Designing a nanobody against a bacterial response regulator transcription factor

The target, a bacterial response regulator transcription factor: MTRLLLLDDERVNGELLKLSLEMDGYTVTLCPGLSHARAAITADVSAFIIDHYLGQGETGLELLQEIRQGQTAAAPDSFVIVTSGDDRREEEALASGANMFLLKPFSPLKLSESIHQHLASSS

The starting nanobody, numbered sequentially along its chain: QVQLQESGGGLVQAGGSLRLSCAASGTLSGLLAMGWYRQAPGKEREFVATIFINGGILYADSVKGRFTISRDNAKNTVYLQMNSLKPEDTAVYYCAVILLPREPYGGPEYYWGQGTQVTVSS

Predicted starting complex, target first:
């Protein structure tokens, strides 16, 4: 069973994405903020989908940096997709170590396909 | 292709109740959720309540405990029971139907009703 962690503070959007990914057979842990995400990370999370803007001055790049620095239970080279409604954030996300950037709005099909392609290539 | 017909708005005194209905018709392939949003004059549209196809329900904090969303699957109709209404609930209420995108490049597709006015007098 492929486990995903989804970090998105927009409750309706997060639930829609979770529902769509679960229809494709993933197990999804939806986290509305950094504290929830930090508590929910396990070593068996296969991919992370992290919203860049989380409100209150917090960004998803904080979690990405923690993962890359070995500060979580996740492998430092975990597959991380950063999402944003602002295309100006793409260079920053990739420079921070994201594997991929998706501009909102994006298709749940495109998201699922990207995850499948990564997982197929890493086996 | 999706048609939404809202009803049930009106004028009510504070503390009163209203029930909104929204009947959906047309092509509903890929339905993810049905819900309600509202927009007060001079404000942005805000989330009120959503019922997801898997049965999950989400409410805005400002309406929890006072509003109840429900769905009649046979009629493709969503309801919003609004109790203990406050003047702050005054707004145009919009039904929303949310579908999976048919195009691989877009996000979830929102379809909106025409809106129904709810006015809560003090």
């Amino acid at each position: 069973m492929t486990r995903l962690l989804l970090l998105d503070d927009e409750r309706v959007n997060g639930e829609l994405l979770k529902l769509s990914l679960e229809m494709d057979g993933y197990t999804v842990t939806l986290c509305p903020g950094l504290s929830h995400a930090r508590a929910a990370i396990t070593a068996d999370v296969s991919a992370f989908i992290i919203d860049h803007y989380l409100g209150q001055g917090e960004t998803g790049l904080e979690l990405l940096q923690e993962i890359r620095q070995g500060q979580t239970a996740a492998a430092p080279d975990s597959f991380v997709i950063v999402t944003s409604g602002d295309d100006r954030r793409e260079e920053e996300a990739l420079a921070s170590g994201a594997n991929m950037f998706l501009l909102k709005p994006f298709s749940p099909l495109k998201l699922s396909e990207s995850i499948h392609q990564h997982l197929a290539s890493s086996s | 292709q999706v048609q939404l017909q809202e009803s049930g708005g009106g004028l009510v005194q504070a503390g009163g109740s209203l029930r909104l209905s929204c009947a959906a018709s047309g092509t509903l392939s890929g339905l993810l959720a049905m819900g309600w949003y509202r927009q007060a004059p001079g404000k942005e549209r805000e989330f009120v309540a959503t019922i997801f196809i898997n049965g999950g329900i989400l409410y805005a904090d400002s309406v929890k405990g006072r509003f109840t969303i429900s769905r009649d699957n046979a009629k493709n109709t969503v309801y919003l029971q609004m109790n203990s209404l406050k003047p702050e609930d005054t707004a145009v209420y919009y039904c929303a139907v949310i579908l999976l995108p048919r195009e691989p490049y877009g996000g979830p597709e929102y379809y909106w009703g025409q809106g129904t006015q709810v006015t809560v007098s003090s």

None of these binders was made or tested, so every structure and binding effect here is a prediction.

1. Grafting G56K onto the starting nanobody improved its predicted grip on the target. Gly56, in the binder's CDR2 loop, had made no lasting contact, whereas the lysine lay against target Glu15 and formed a salt bridge with it. A long, positively charged side chain probably helped by reaching an acidic group that glycine could not. This candidate became the current lead.

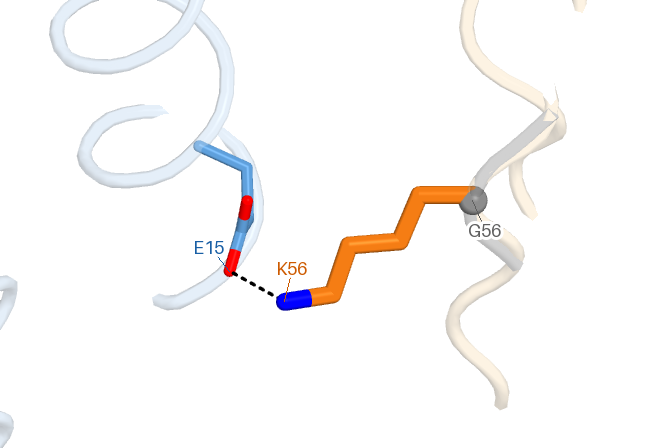
G56K beside target Glu15, with the old residue in gray, the new side chain in orange and the target's residue in blue. Dashes in these pictures mark polar contacts in a single prediction; the text counts only contacts that most of the models share.

2. Under M34R, predicted affinity for the target went down. Neither methionine nor arginine at this CDR1 position kept in touch with the target, although elsewhere the backbone of binder Pro104 gained a hydrogen bond to target Ser107. The contacts did not explain the loss, and the mutation was dropped.

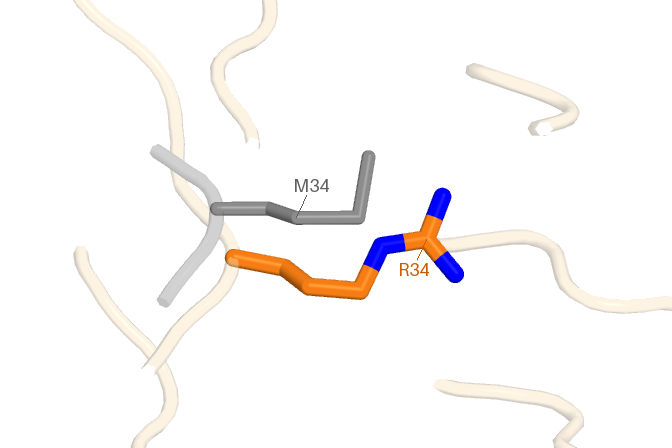
M34R, with no target residue near enough to be drawn.

3. The I98L candidate showed a large loss of predicted affinity. Ile98, in the binder's CDR3, had rested against target Leu16, but with leucine the nanobody could not be placed on the target with confidence. The two side chains are equal in size and branch at different points, so shape may matter here as well as hydrophobicity. The current lead kept Ile98.

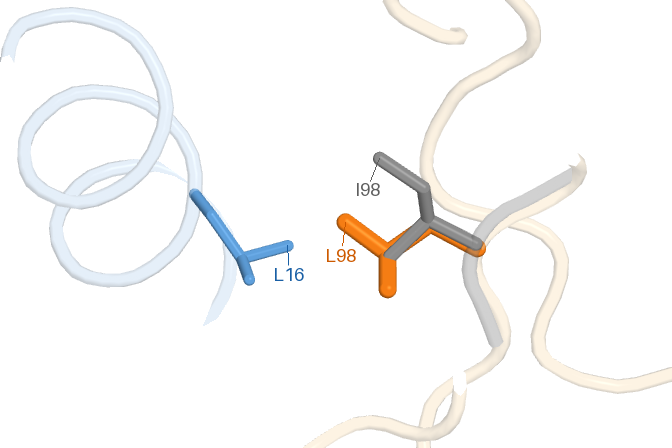
I98L with target Leu16.

4. The binder bearing F52H was predicted to engage the target far less tightly than the current lead. Phe52, in CDR2, had covered target Val12, Glu15 and Leu16, while the histidine candidate had no reliable binding arrangement to inspect. A smaller, more polar ring plausibly made a poor partner for this largely greasy stretch of helix. Phenylalanine stayed.

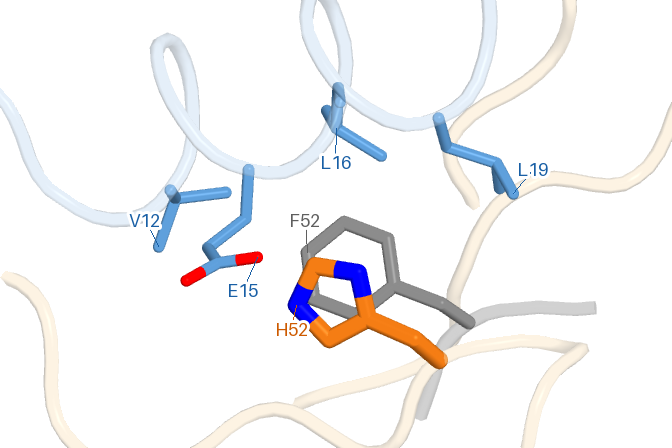
F52H with target Val12, Glu15, Leu16 and Leu19.

5. For G106Y, the predicted binding verdict was neutral. Gly106, in the binder's CDR3, had shared a backbone-to-backbone hydrogen bond with target Ser107, whereas tyrosine only grazed target Ser107 and Pro108. Binder Pro101 also lost contact with target Pro108, while binder Phe52 picked up target Leu19. These shifts may have offset one another, and the current lead was unchanged.

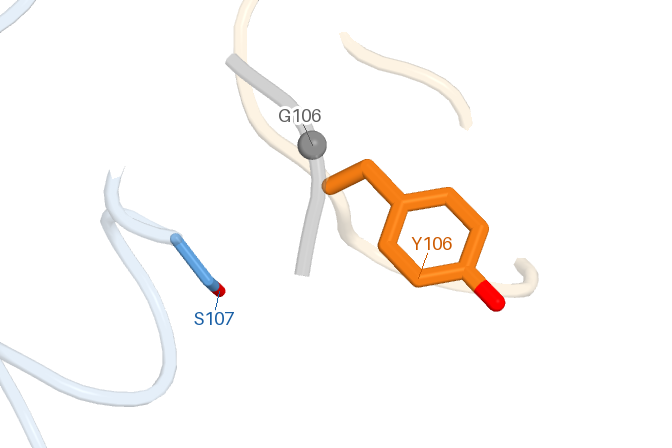
G106Y near target Ser107, with the old binder laid onto the new pose.

6. Grafting F52Y and P104L together onto the current lead loosened its predicted grip. In CDR2, Tyr52 still leaned on target Glu15 and Leu16, but exchanged packing against Val12 for a hydrogen bond to that residue's backbone. In CDR3, Pro104 had brushed target Ser107 and Lys110, and leucine found no regular partner. Nearby, binder Leu100 replaced Pro101 against target Pro108, binder Arg102 gained a salt bridge with target Asp24, and binder Gly106 lost its hydrogen bond with target Ser107. The new polar contacts evidently did not make up for whatever the pair cost, though neither mutation could be blamed alone. Both were discarded.

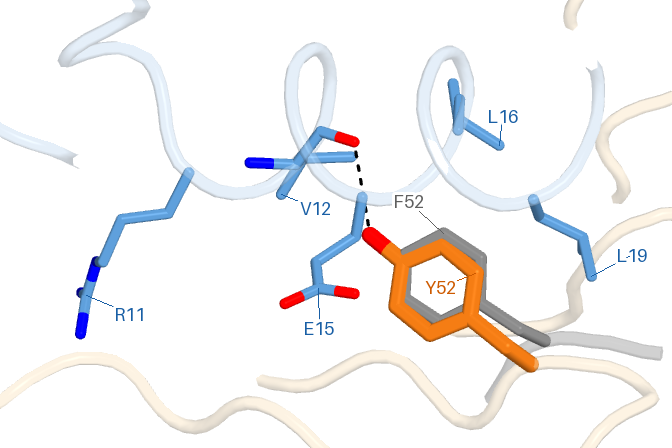
F52Y with target Arg11, Val12, Glu15, Leu16 and Leu19.

7. Under I53L, predicted affinity held about steady. Ile53, in CDR2, had sat against target Leu19, which the leucine reached only lightly. Weakening this contact had little effect, suggesting that it contributed little to the interface. The current lead retained isoleucine.

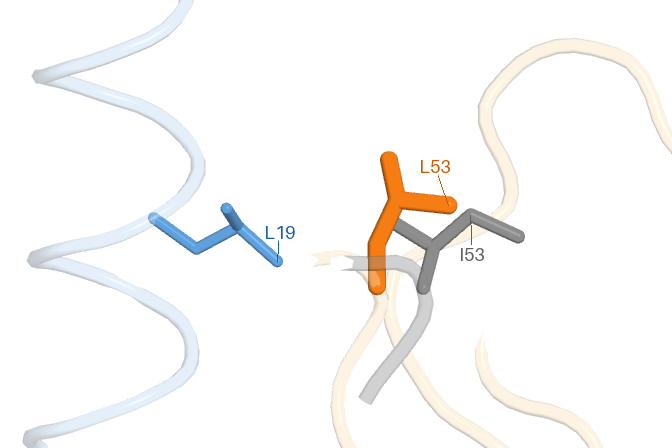
I53L with target Leu19.

8. The Y105P candidate brought a gain in predicted affinity. Tyrosine and proline alike only skimmed target Ser107 from this CDR3 position, so the contact changes lay elsewhere. Binder Phe52 gained target Leu19 as binder Ile53 lost it, binder Leu100 took over target Pro108 from Pro101, and binder Gly106 gave up its backbone hydrogen bond with target Ser107. Proline restricts the backbone and may have favored a useful loop shape, although the contacts gave no clear explanation. This candidate, carrying G56K and Y105P, became the current lead.

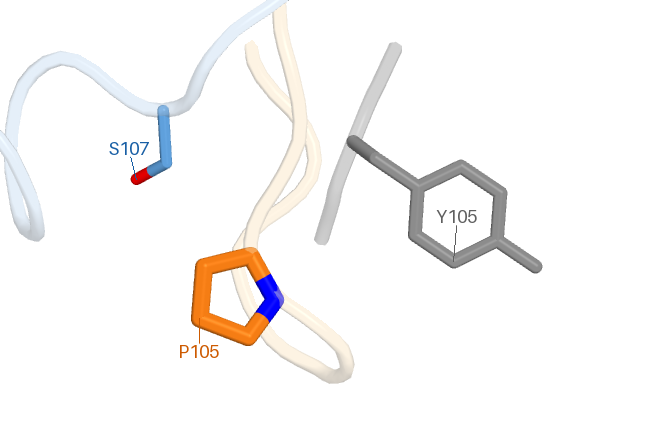
Y105P near target Ser107, with the old binder laid onto the new pose.

9. The binder bearing G107N was expected to hold the target less tightly than the current lead. Gly107, in CDR3, had made only glancing contact with target Phe106 and Ser107. Asparagine pressed against target Pro105 and formed a hydrogen bond to the backbone of target Ser107, so the loss came despite closer contact. One possible reason is that the loop needed a backbone conformation that glycine adopts more easily. Glycine was kept.

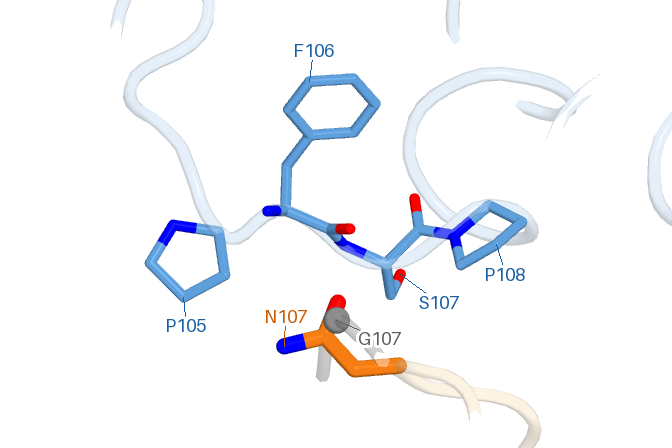
G107N with target Pro105, Phe106, Ser107 and Pro108.

10. For P108F, the predicted binding verdict was favorable. The binder's Pro108, in CDR3, had touched target Leu16, and phenylalanine kept that contact while extending to Leu17 and the target's own Pro108. Binder Pro101 also returned to target Pro108 in place of Leu100. The large aromatic ring probably filled out a hydrophobic patch that proline had covered only in part. P108F joined the current lead.

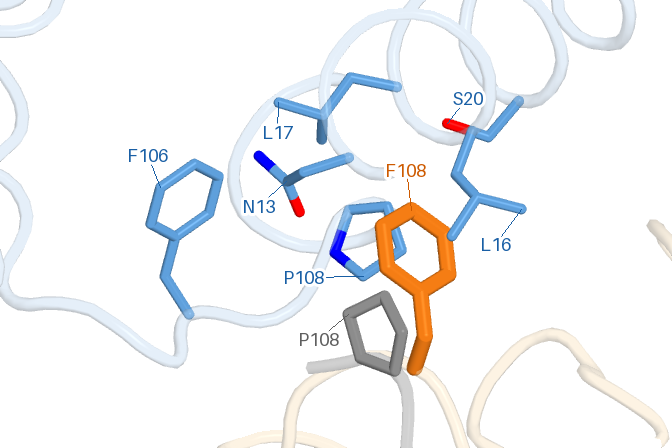
P108F with target Asn13, Leu16, Leu17, Ser20, Phe106 and Pro108.

11. Grafting L58D onto the current lead greatly loosened its modelled grip. Leu58, in CDR2, had lain across target Arg11, Val12 and Glu15. Aspartate kept only Arg11, with which it formed a salt bridge, while binder Asn54 gained a hydrogen bond to target Glu15. The lost nonpolar packing probably outweighed both additions, and a negative charge near Glu15 may have added to the cost. Leu58 remained.

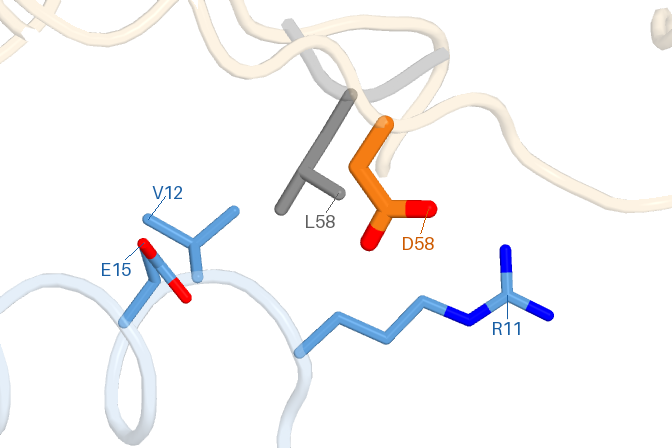
L58D with target Arg11, Val12 and Glu15.

12. Under M34R, now applied to the updated lead, predicted affinity was about the same. As before, neither the old nor the new CDR1 side chain made a sustained contact with the target. The contacts did not reveal why a mutation that had hurt earlier was tolerated in this background. It was not carried forward.

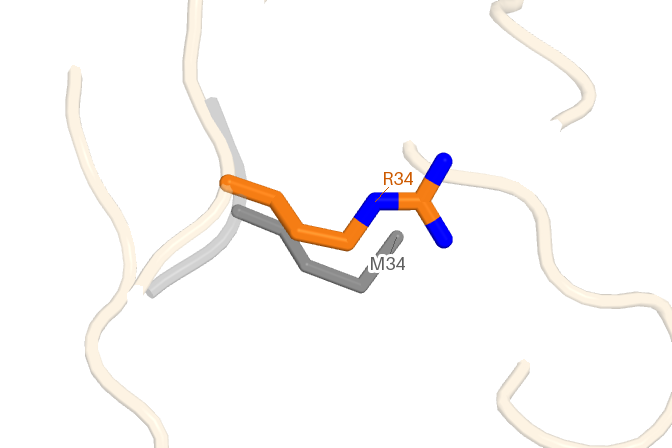
M34R, with no target residue close enough to appear.

13. The candidate combining L32M and L99M gained predicted affinity. In CDR1, Leu32 had contacted target Leu16 and Leu19, whereas methionine lay farther along the helix, against Leu19, Ser20 and Met23. Position 99, in CDR3, had no persistent target contact with either side chain, and binder Phe108 newly reached target Ser20. The long, flexible Met32 offered a plausible explanation, but neither mutation was tried alone, so an indirect effect of Met99 remained possible. Both entered the current lead.

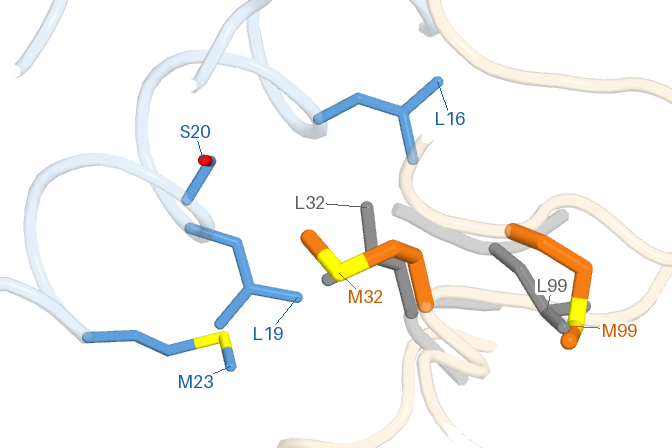
L32M and L99M with target Leu16, Leu19, Ser20 and Met23.

14. The binder bearing Y110N engaged the target less tightly than the current lead in the prediction. Tyr110, in CDR3, had lightly touched target Val12 and Leu16. Asparagine maintained neither contact, and binder Phe108 lost target Ser20. The tyrosine ring may have sheltered the edge of the hydrophobic patch or helped position Phe108. The mutation was left out.

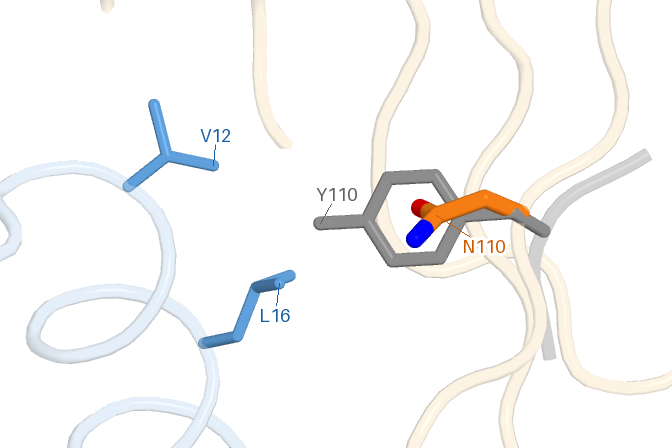
Y110N with target Val12 and Leu16.

15. For Y59L, the computed binding verdict was neutral. Tyr59, in CDR2, had used its backbone to form a hydrogen bond with target Arg11, and leucine did the same. A main-chain contact can survive a change of side chain, which probably explained the tolerance. The current lead kept Tyr59.

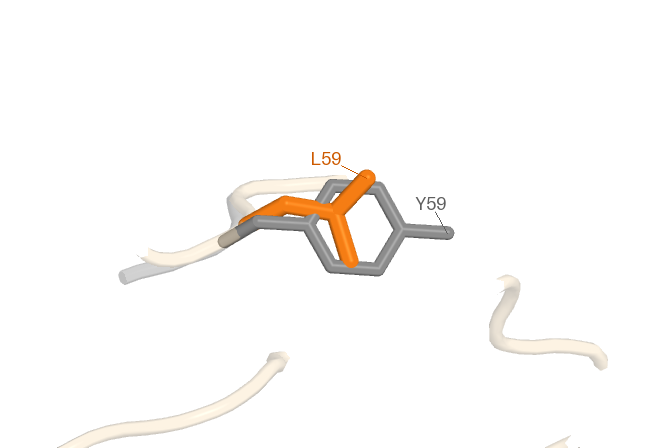
Y59L, with no target residue near enough to be shown.

The best design overall was candidate 13, which carried L32M, G56K, L99M, Y105P and P108F. It was predicted to bind far better than the starting nanobody, and its interface was modelled with confidence.

Its sequence: QVQLQESGGGLVQAGGSLRLSCAASGTLSGLMAMGWYRQAPGKEREFVATIFINGKILYADSVKGRFTISRDNAKNTVYLQMNSLKPEDTAVYYCAVIMLPREPPGGFEYYWGQGTQVTVSS

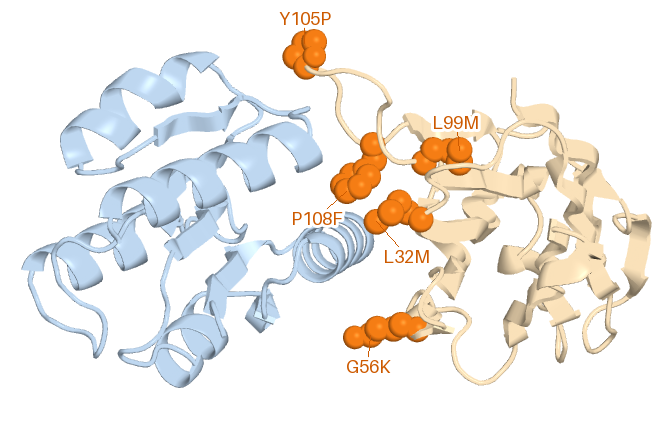
The whole final complex, with the target in pale blue, the binder in pale orange and the side chains that differ from the start as orange spheres.

Taken together, the predictions favored hydrophobic coverage of the target's helical face from Val12 to Met23, especially around Leu16 and Leu19. On the binder, that meant phenylalanine at 52 and 108, leucine at 58, isoleucine at 98 and tyrosine at 110 on the edge, along with methionine at 32, which was assessed only together with Met99.

Around this patch, the predictions favored a lysine at binder position 56 to pair with target Glu15. In the final model, target Arg11 met binder Asp61 and the backbone of Tyr59, though the like charge of binder Lys64 sat close by. CDR3 did best with proline at 105 and glycine at 107, and the final model showed binder Pro105 and Gly106 making backbone-to-backbone hydrogen bonds with target Ser107.

The changes to avoid, by these predictions, were above all histidine at binder position 52, aspartate at 58 and even the conservative leucine at 98, followed by asparagine at 107 or 110. An added salt bridge was favored where it extended the interface, but not where it came at the expense of hydrophobic packing.